Binder design against an NlpC/P60 domain-containing protein

The target is an NlpC/P60 domain-containing protein from unclassified Acidobacteriota.

Target sequence: MIALARSSWRTAALLLFVGLGGSACASAPPIGARPLPFPGSPPQTWADHRAPQIEAVTTDIVATALALRGARYQLGGSTPQAGFDCSGFVRYVFAQASLDMPRTVAEQFHVGREVARSHVSSGDLVFFSTTGPGATHVGIVVDPDARTFVHAPGTGANVRVERFDSPYWKRRMLGARRLALTMPPAS

Starting minibinder sequence: SLIEKVMEEIKEAAKQGKITERFAEVNLRIASQLAESAKKGDENSAEHGIQFAKNIQEELKLVSQ

Predicted structure:
Amino acid sequence: MIALARSSWRTAALLLFVGLGGSACASAPPIGARPLPFPGSPPQTWADHRAPQIEAVTTDIVATALALRGARYQLGGSTPQAGFDCSGFVRYVFAQASLDMPRTVAEQFHVGREVARSHVSSGDLVFFSTTGPGATHVGIVVDPDARTFVHAPGTGANVRVERFDSPYWKRRMLGARRLALTMPPAS
Amino acid sequence: SLIEKVMEEIKEAAKQGKITERFAEVNLRIASQLAESAKKGDENSAEHGIQFAKNIQEELKLVSQ
């Protein structure tokens, strides 16, 4: 697999001449815009008010994922002791927040809602095509501004942070997913 | 050992309200499982336990700033 994709990514570079010359246009509604509350209300938008418990759960998920850096990659693995494969790592981390993820990358690619690449947030899943067509690799977004994700990358490696805008990952990125982190009521 | 030290640091941080109870419970469980596996001679768990403890200490420094 070190047989470099130099020739193949150069072929993909030739496909980059398909730049879209037309901007989509002035779409009327601003992204995230909702009617504002009455004048004098606290500054509130629905975009500003993810429930504090959901934000705390997302923060805990990402922090736990980062704590697992250095765990070995293990094909079929899904525990810190045995090691992880990429989807086993995601399943394990989200299980700590009582979210039951499917086992495979292909199944995980269909959970939650689709998120545009330009709108990823911490705790989102990012998906890649690495070993074949379709979603074959997955990681968890750490910092959308630094464009980082944490993952179990493959045999001989450990759970680590990488950039999803690096040339290797950018070329292979298929999309992102956001789970509905609706916590049960505090009971 | 380093992992046992970190387990006490997690408990103290939770007591001080610097981390959530959920984060503390989860990571105490992970630490305990790695320590137990290491005591049974699993070298992967011993090596990962050290790295896990260091990663947690890094996180605890960030929340203490």
């Amino acid at each position: 697999m070190i047989a470099l994709a130099r020739s193949s990514w150069r072929t993909a570079a030739l496909l980059l001449f398909v730049g879209l010359g037309g901007s989509a246009c002035a779409s009327a509604p601003p992204i995230g815009a909702r009617p504002l509350p009455f004048p004098g209300s606290p500054p509130q938008t629905w975009a500003d008010h993810r429930a504090p418990q959901i934000e705390a759960v997302t923060t805990d998920i990402v922090a736990t994922a980062l704590a697992l850096r250095g765990a070995r990659y293990q094909l079929g693995g899904s525990t810190p002791q045995a090691g992880f494969d990429c989807s086993g790592f995601v399943r394990y981390v989200f299980a700590q927040a009582s979210l039951d993820m499917p086992r495979t990358v292909a199944e995980q690619f269909h959970v939650g809602r689709e998120v545009a690449r330009s709108h990823v947030s911490s705790g989102d899943l990012v998906f890649f095509s690495t070993t074949g067509p379709g979603a074959t690799h997955v990681g968890i977004v750490v910092d959308p501004d630094a464009r980082t994700f944490v993952h179990a990358p493959g045999t001989g490696a450990n759970v680590r942070v990488e950039r999803f805008d690096s040339p290797y990952w950018k070329r292979r990125m298929l999309g992102a997913r956001r789970l509905a982190l609706t916590m049960p009521p505090a009971s | 050992s380093l992992i046992e030290k970190v387990m006490e640091e997690i408990k103290e941080a939770a007591k001080q309200g610097k981390i959530t109870e959920r984060f503390a419970e989860v990571n105490l469980r992970i630490a305990s499982q790695l320590a137990e596996s290491a005591k049974k001679g699993d070298e992967n768990s011993a090596e990962h336990g050290i790295q896990f403890a260091k990663n947690i200490q890094e996180e605890l420094k960030l929340v203490s700033q």

Every structure and outcome here is a computed prediction, not a laboratory measurement.

1. The replacement E59->I, in binder helix 3, ranks higher than the starting design. The glutamate lies against target A63, whereas the isoleucine rests on target A67, a turn further along the same helix. Alanines offer a carboxylate no polar partner, so the gain plausibly comes from placing a nonpolar side chain over a nonpolar surface. This variant becomes the running best.

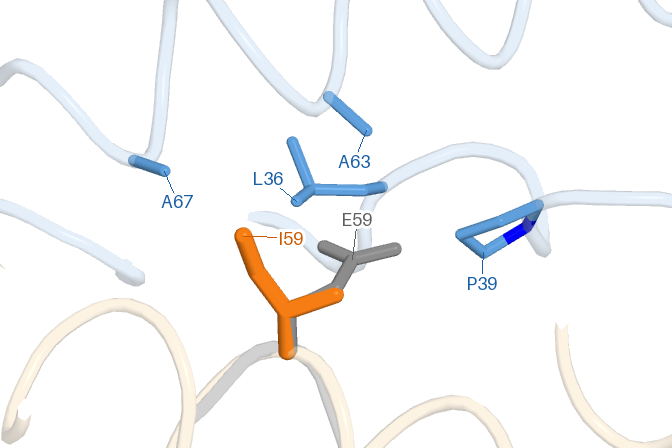
E59->I near target A63 and A67, with the old binder laid onto the new pose, the old side chain in gray, the new one in orange and target residues in blue. These views use one predicted model apiece and draw its polar contacts as dashes; a bond that most other predictions lack is treated as absent in the text.

2. With R22->H, in binder helix 2, computed binding stays about level with the running best. The arginine forms a salt bridge with target D60 and touches target V57 and P184. The histidine instead makes a hydrogen bond to the backbone of target Q96. Either the new bond compensates or the old contacts contribute little. R22 stays.

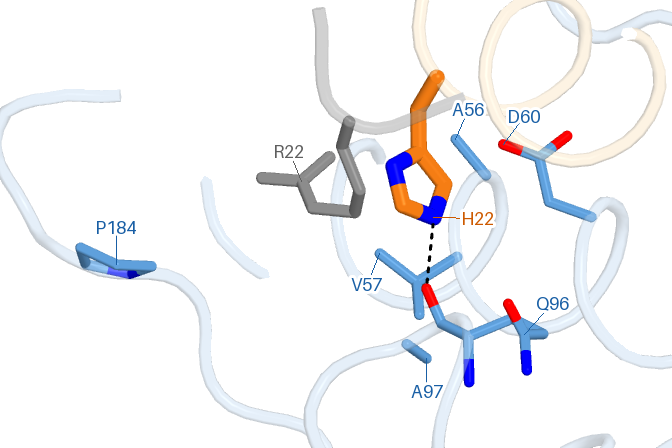
R22->H, shown with target V57, D60, Q96 and P184.

3. F23->M, in binder helix 2, is expected to reduce affinity greatly. The phenylalanine spans target D60 and A63, while the methionine reaches only A63. Binder R22 also leaves target V57, and binder N27 loses its hydrogen bond to target T64, although binder I59 picks up target L66. The broad, rigid ring may seat this helix in a way that a flexible chain cannot. The running best keeps F23.

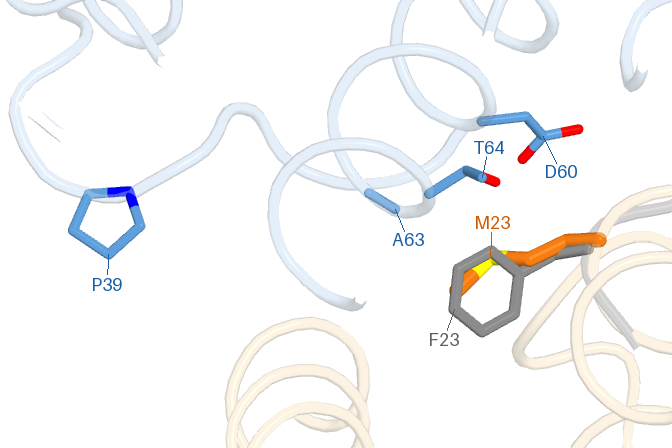
F23->M beside target D60, A63 and T64.

4. Computed binding goes up with H48->F, in binder helix 3. The histidine touches target A71 and P80 and makes a hydrogen bond to the P80 backbone. The phenylalanine gives up that bond but still touches both residues, and it extends to target L68 and G70. Elsewhere, binder L34 loses contact with target Q81. Fuller nonpolar coverage of this patch appears to be worth more than the hydrogen bond. The running best now carries H48->F/E59->I.

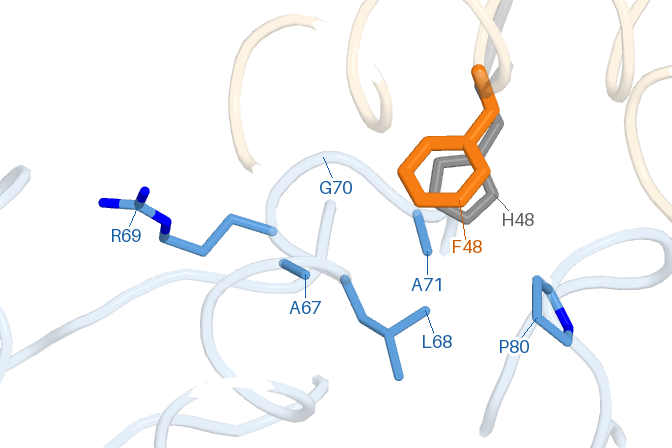
H48->F among target L68, G70, A71 and P80.

5. The charge reversal R29->E, in binder helix 2, ranks about the same as the running best. The arginine's hydrogen bond to target Q96 disappears, and the glutamate finds no lasting partner. Binder R22 also loses a contact it makes with target M183 in the running best. The bond to Q96 seems to add little, as is common where water can replace a polar partner. The replacement is not kept.

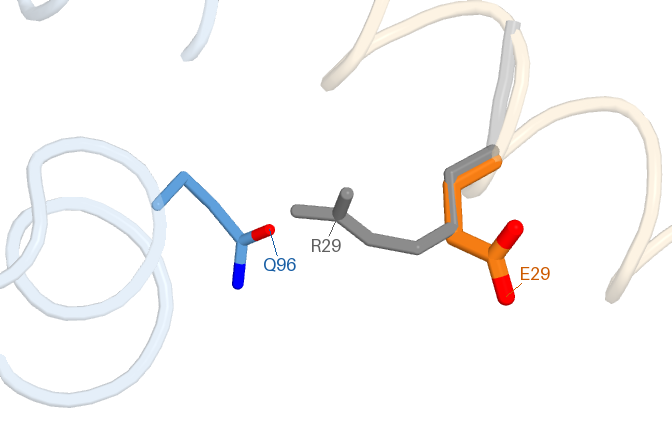
R29->E, shown with target Q96.

6. L62->I, near the end of binder helix 3, leaves predicted affinity essentially unchanged. Neither side chain has a persistent contact with the target, so moving the branch point probably has little to act on. Binder R22 again parts from target M183 at no evident cost. The running best retains L62.

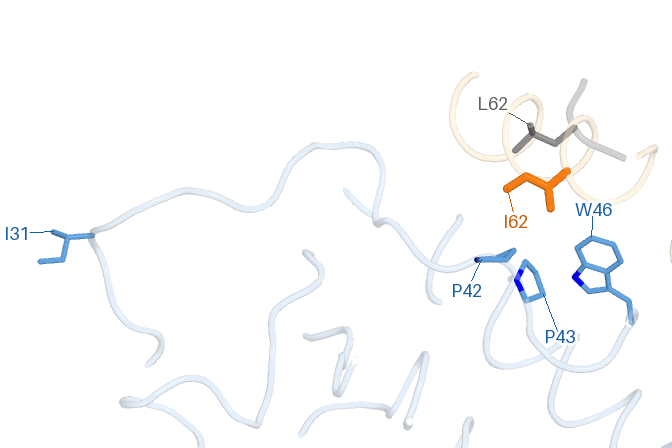
L62->I, shown with target I31, P42, P43 and W46.

7. The variant L34->R, in binder helix 2, ranks lower than the running best. The leucine sits against the ring of target P80, whereas the arginine only grazes target Q81. Binder N44 loses both its contact with target R72 and its hydrogen bond to the Q81 backbone. Binder R22 leaves target M183, and binder I59 gains target L66. A long, charged chain is probably a poor substitute for leucine against proline, and repulsion from target R72 may contribute. L34 stays.

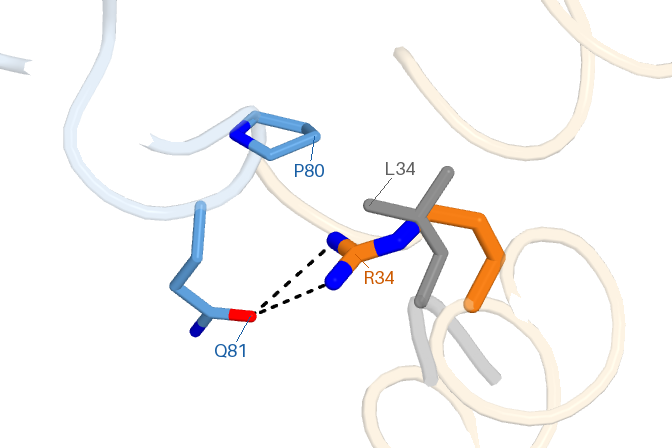
L34->R beside target P80 and Q81.

8. With F52->T, in binder helix 3, computed binding goes down sharply. The phenylalanine covers target A67 and L68, but the small, polar threonine scarcely reaches A67. Other contacts shift too: binder I30 gains target L68, and binder I59 gains target A63 and L66. Meanwhile, binder T20 no longer rests against target D60, and binder R22 loses its salt bridge to D60 and its contact with target M183. This suggests that the ring is a central hydrophobic anchor, without which the binder settles differently. F52 is retained.

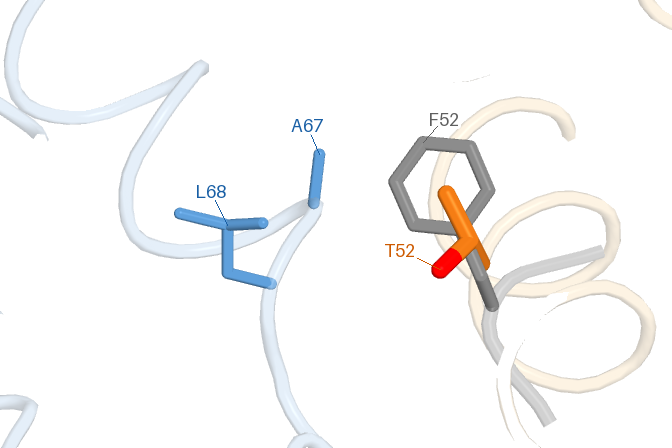
F52->T next to target A67 and L68.

9. L62->K, in binder helix 3, is expected to leave affinity about where it is. Like the leucine, the lysine forms no lasting contact with the target, and the only loss is between binder R22 and target M183. Tolerance of both isoleucine and lysine fits a position outside the interface. The running best is unchanged.

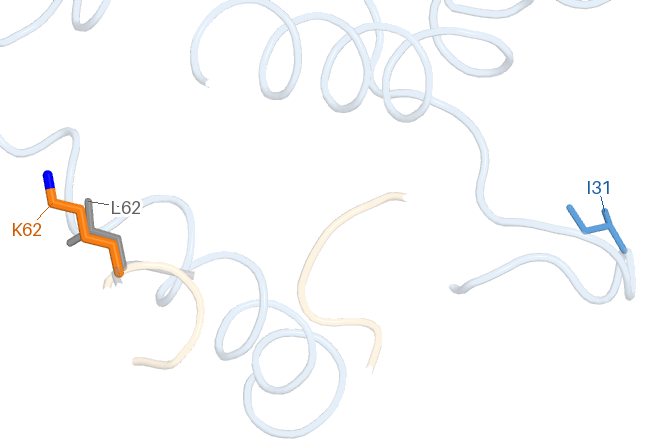
L62->K, shown with target I31.

10. I59->L, in binder helix 3, ranks alongside the running best. Where the isoleucine rests on target A67, the leucine just brushes target A63 and A67, and binder R22 loses target M183. Since looser contact does as well, the earlier gain at this position may owe more to removing the glutamate than to an exact fit. I59 stays.

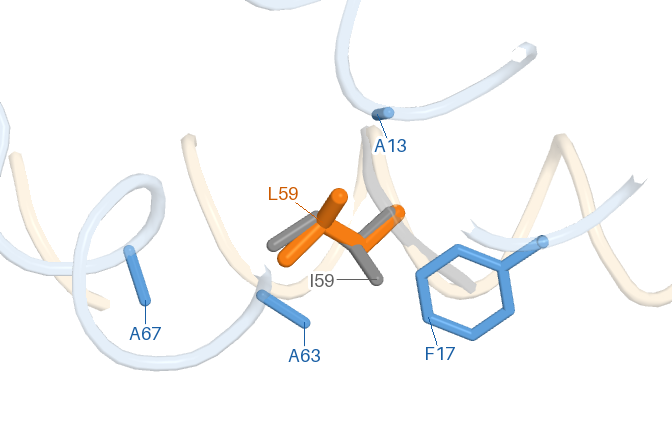
I59->L near target A63 and A67, with the old binder laid onto the new pose.

11. F23->I, in binder helix 2, is expected to reduce affinity. The isoleucine keeps the ring's contact with target D60 but not with target A63. Binder T20 loses its hydrogen bond and packing with D60, and binder N27 loses its hydrogen bond to target T64, while binder I59 gains target L66. Both methionine and isoleucine cover only part of the ring's footprint, and both cost the bond to T64. Hydrophobicity alone therefore seems insufficient here, and F23 is kept.

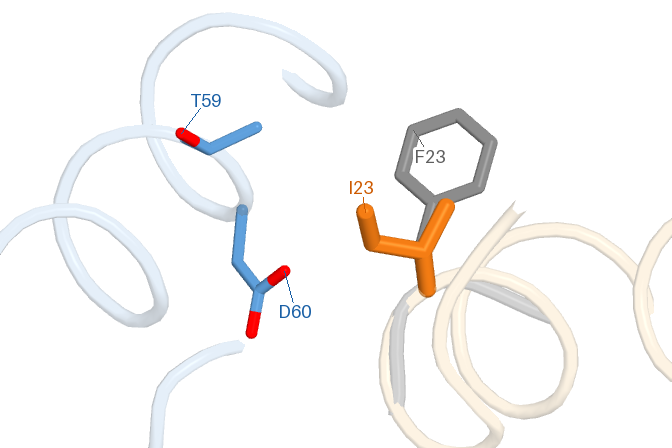
F23->I near target T59 and D60, with the old binder laid onto the new pose.

12. Computed binding holds roughly steady with F48->M, in binder helix 3. The methionine retains target L68 and A71 but lets go of G70 and P80. Binder L34 regains target Q81 and binder V63 meets target F38, while binder N44 loses its bond to the Q81 backbone and binder R22 leaves target M183. Phenylalanine and methionine both reach target L68, which histidine does not, so nonpolar reach may matter more here than aromaticity. The running best keeps F48.

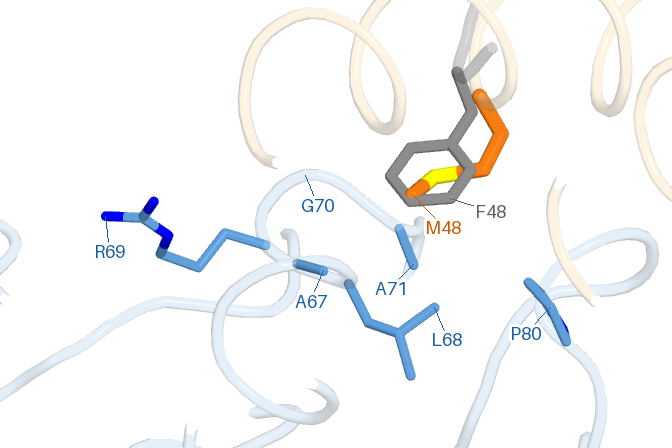
F48->M among target L68, G70, A71 and P80.

13. The variant I59->W, in binder helix 3, ranks about level with the running best. The tryptophan trades target A67 for a wider surface made of target F38, P43, W46, T59 and A63. The contacts do not explain why this brings no gain, although the result fits a position that accepts nonpolar side chains of quite different sizes. The replacement is not carried forward.

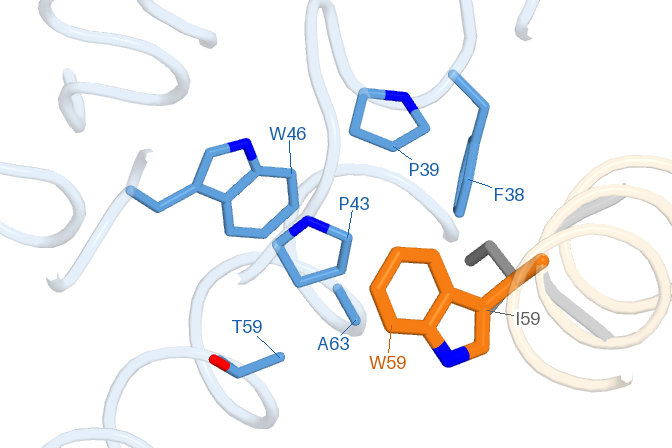
I59->W with target F38, P43, W46, T59 and A63, the old binder laid onto the new pose.

14. N44->S, in binder helix 3, makes no clear difference to predicted affinity. The asparagine lies against target R72 and makes a hydrogen bond to the backbone of target Q81. The shorter serine bonds to R72 instead. One small polar side chain can apparently stand in for another beside these target loops. N44 stays.

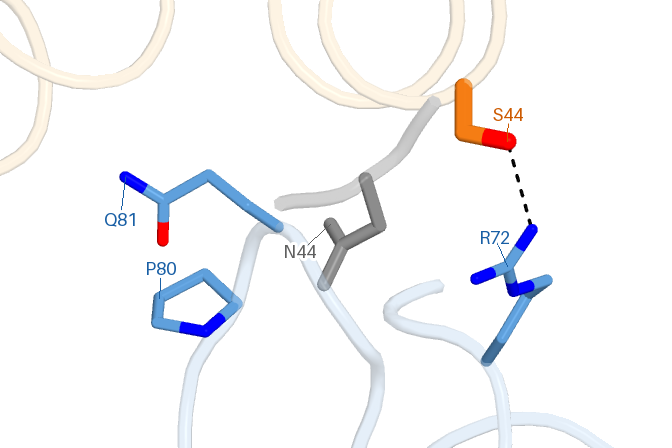
N44->S beside target R72, P80 and Q81.

15. With Q33->E, in binder helix 2, computed binding is about the same as for the running best. Glutamine and glutamate both only skim target Q81 and Y92, so the added charge probably has little to engage. Binder R22 loses its salt bridge to target D60 and its contact with target M183, which again suggests that neither is essential. The replacement is not kept.

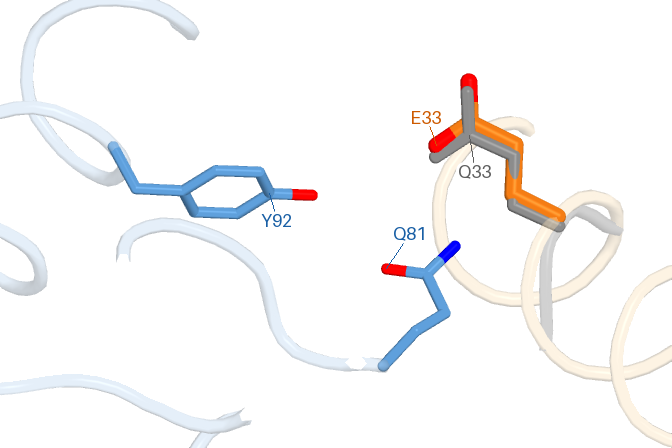
Q33->E near target Q81 and Y92.

The best design overall carries H48->F/E59->I. It ranks far higher than the starting design, and its interface is predicted with confidence.

Final sequence: SLIEKVMEEIKEAAKQGKITERFAEVNLRIASQLAESAKKGDENSAEFGIQFAKNIQEILKLVSQ

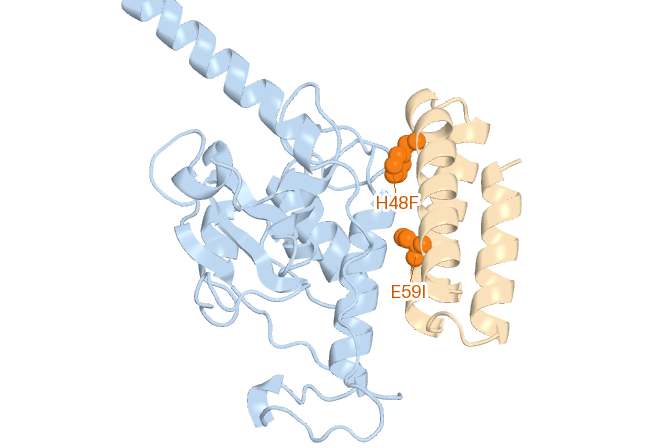
The final complex, with the target in pale blue, the binder in pale orange and the side chains from H48->F/E59->I as orange spheres.

For this target, the predictions favor a binder that lays nonpolar side chains along the helix bearing target A63, A67 and L68 and onto the neighboring loop residues A71 and P80. Binder F23 and F52 appear to carry the interface, and phenylalanine ranks above every alternative tried at either position. Binder position 48 does best with a sizeable nonpolar residue that reaches target L68, such as phenylalanine or methionine. At binder position 59, isoleucine ranks above glutamate, and leucine and tryptophan serve about as well as isoleucine. Binder position 34 favors leucine over arginine against target P80.

The polar binder positions 22, 29, 33 and 44 each tolerate the one replacement tried, and position 62 accepts either a nonpolar or a charged residue. The hydrogen bonds from binder T20 and N27 to target D60 and T64 are lost only in lower-ranking variants, though no variant isolates their contribution. The predictions argue against giving up the rings at binder positions 23 and 52, against placing charge on the target's alanine and proline surfaces, and against assuming that extra contacts alone make a better design.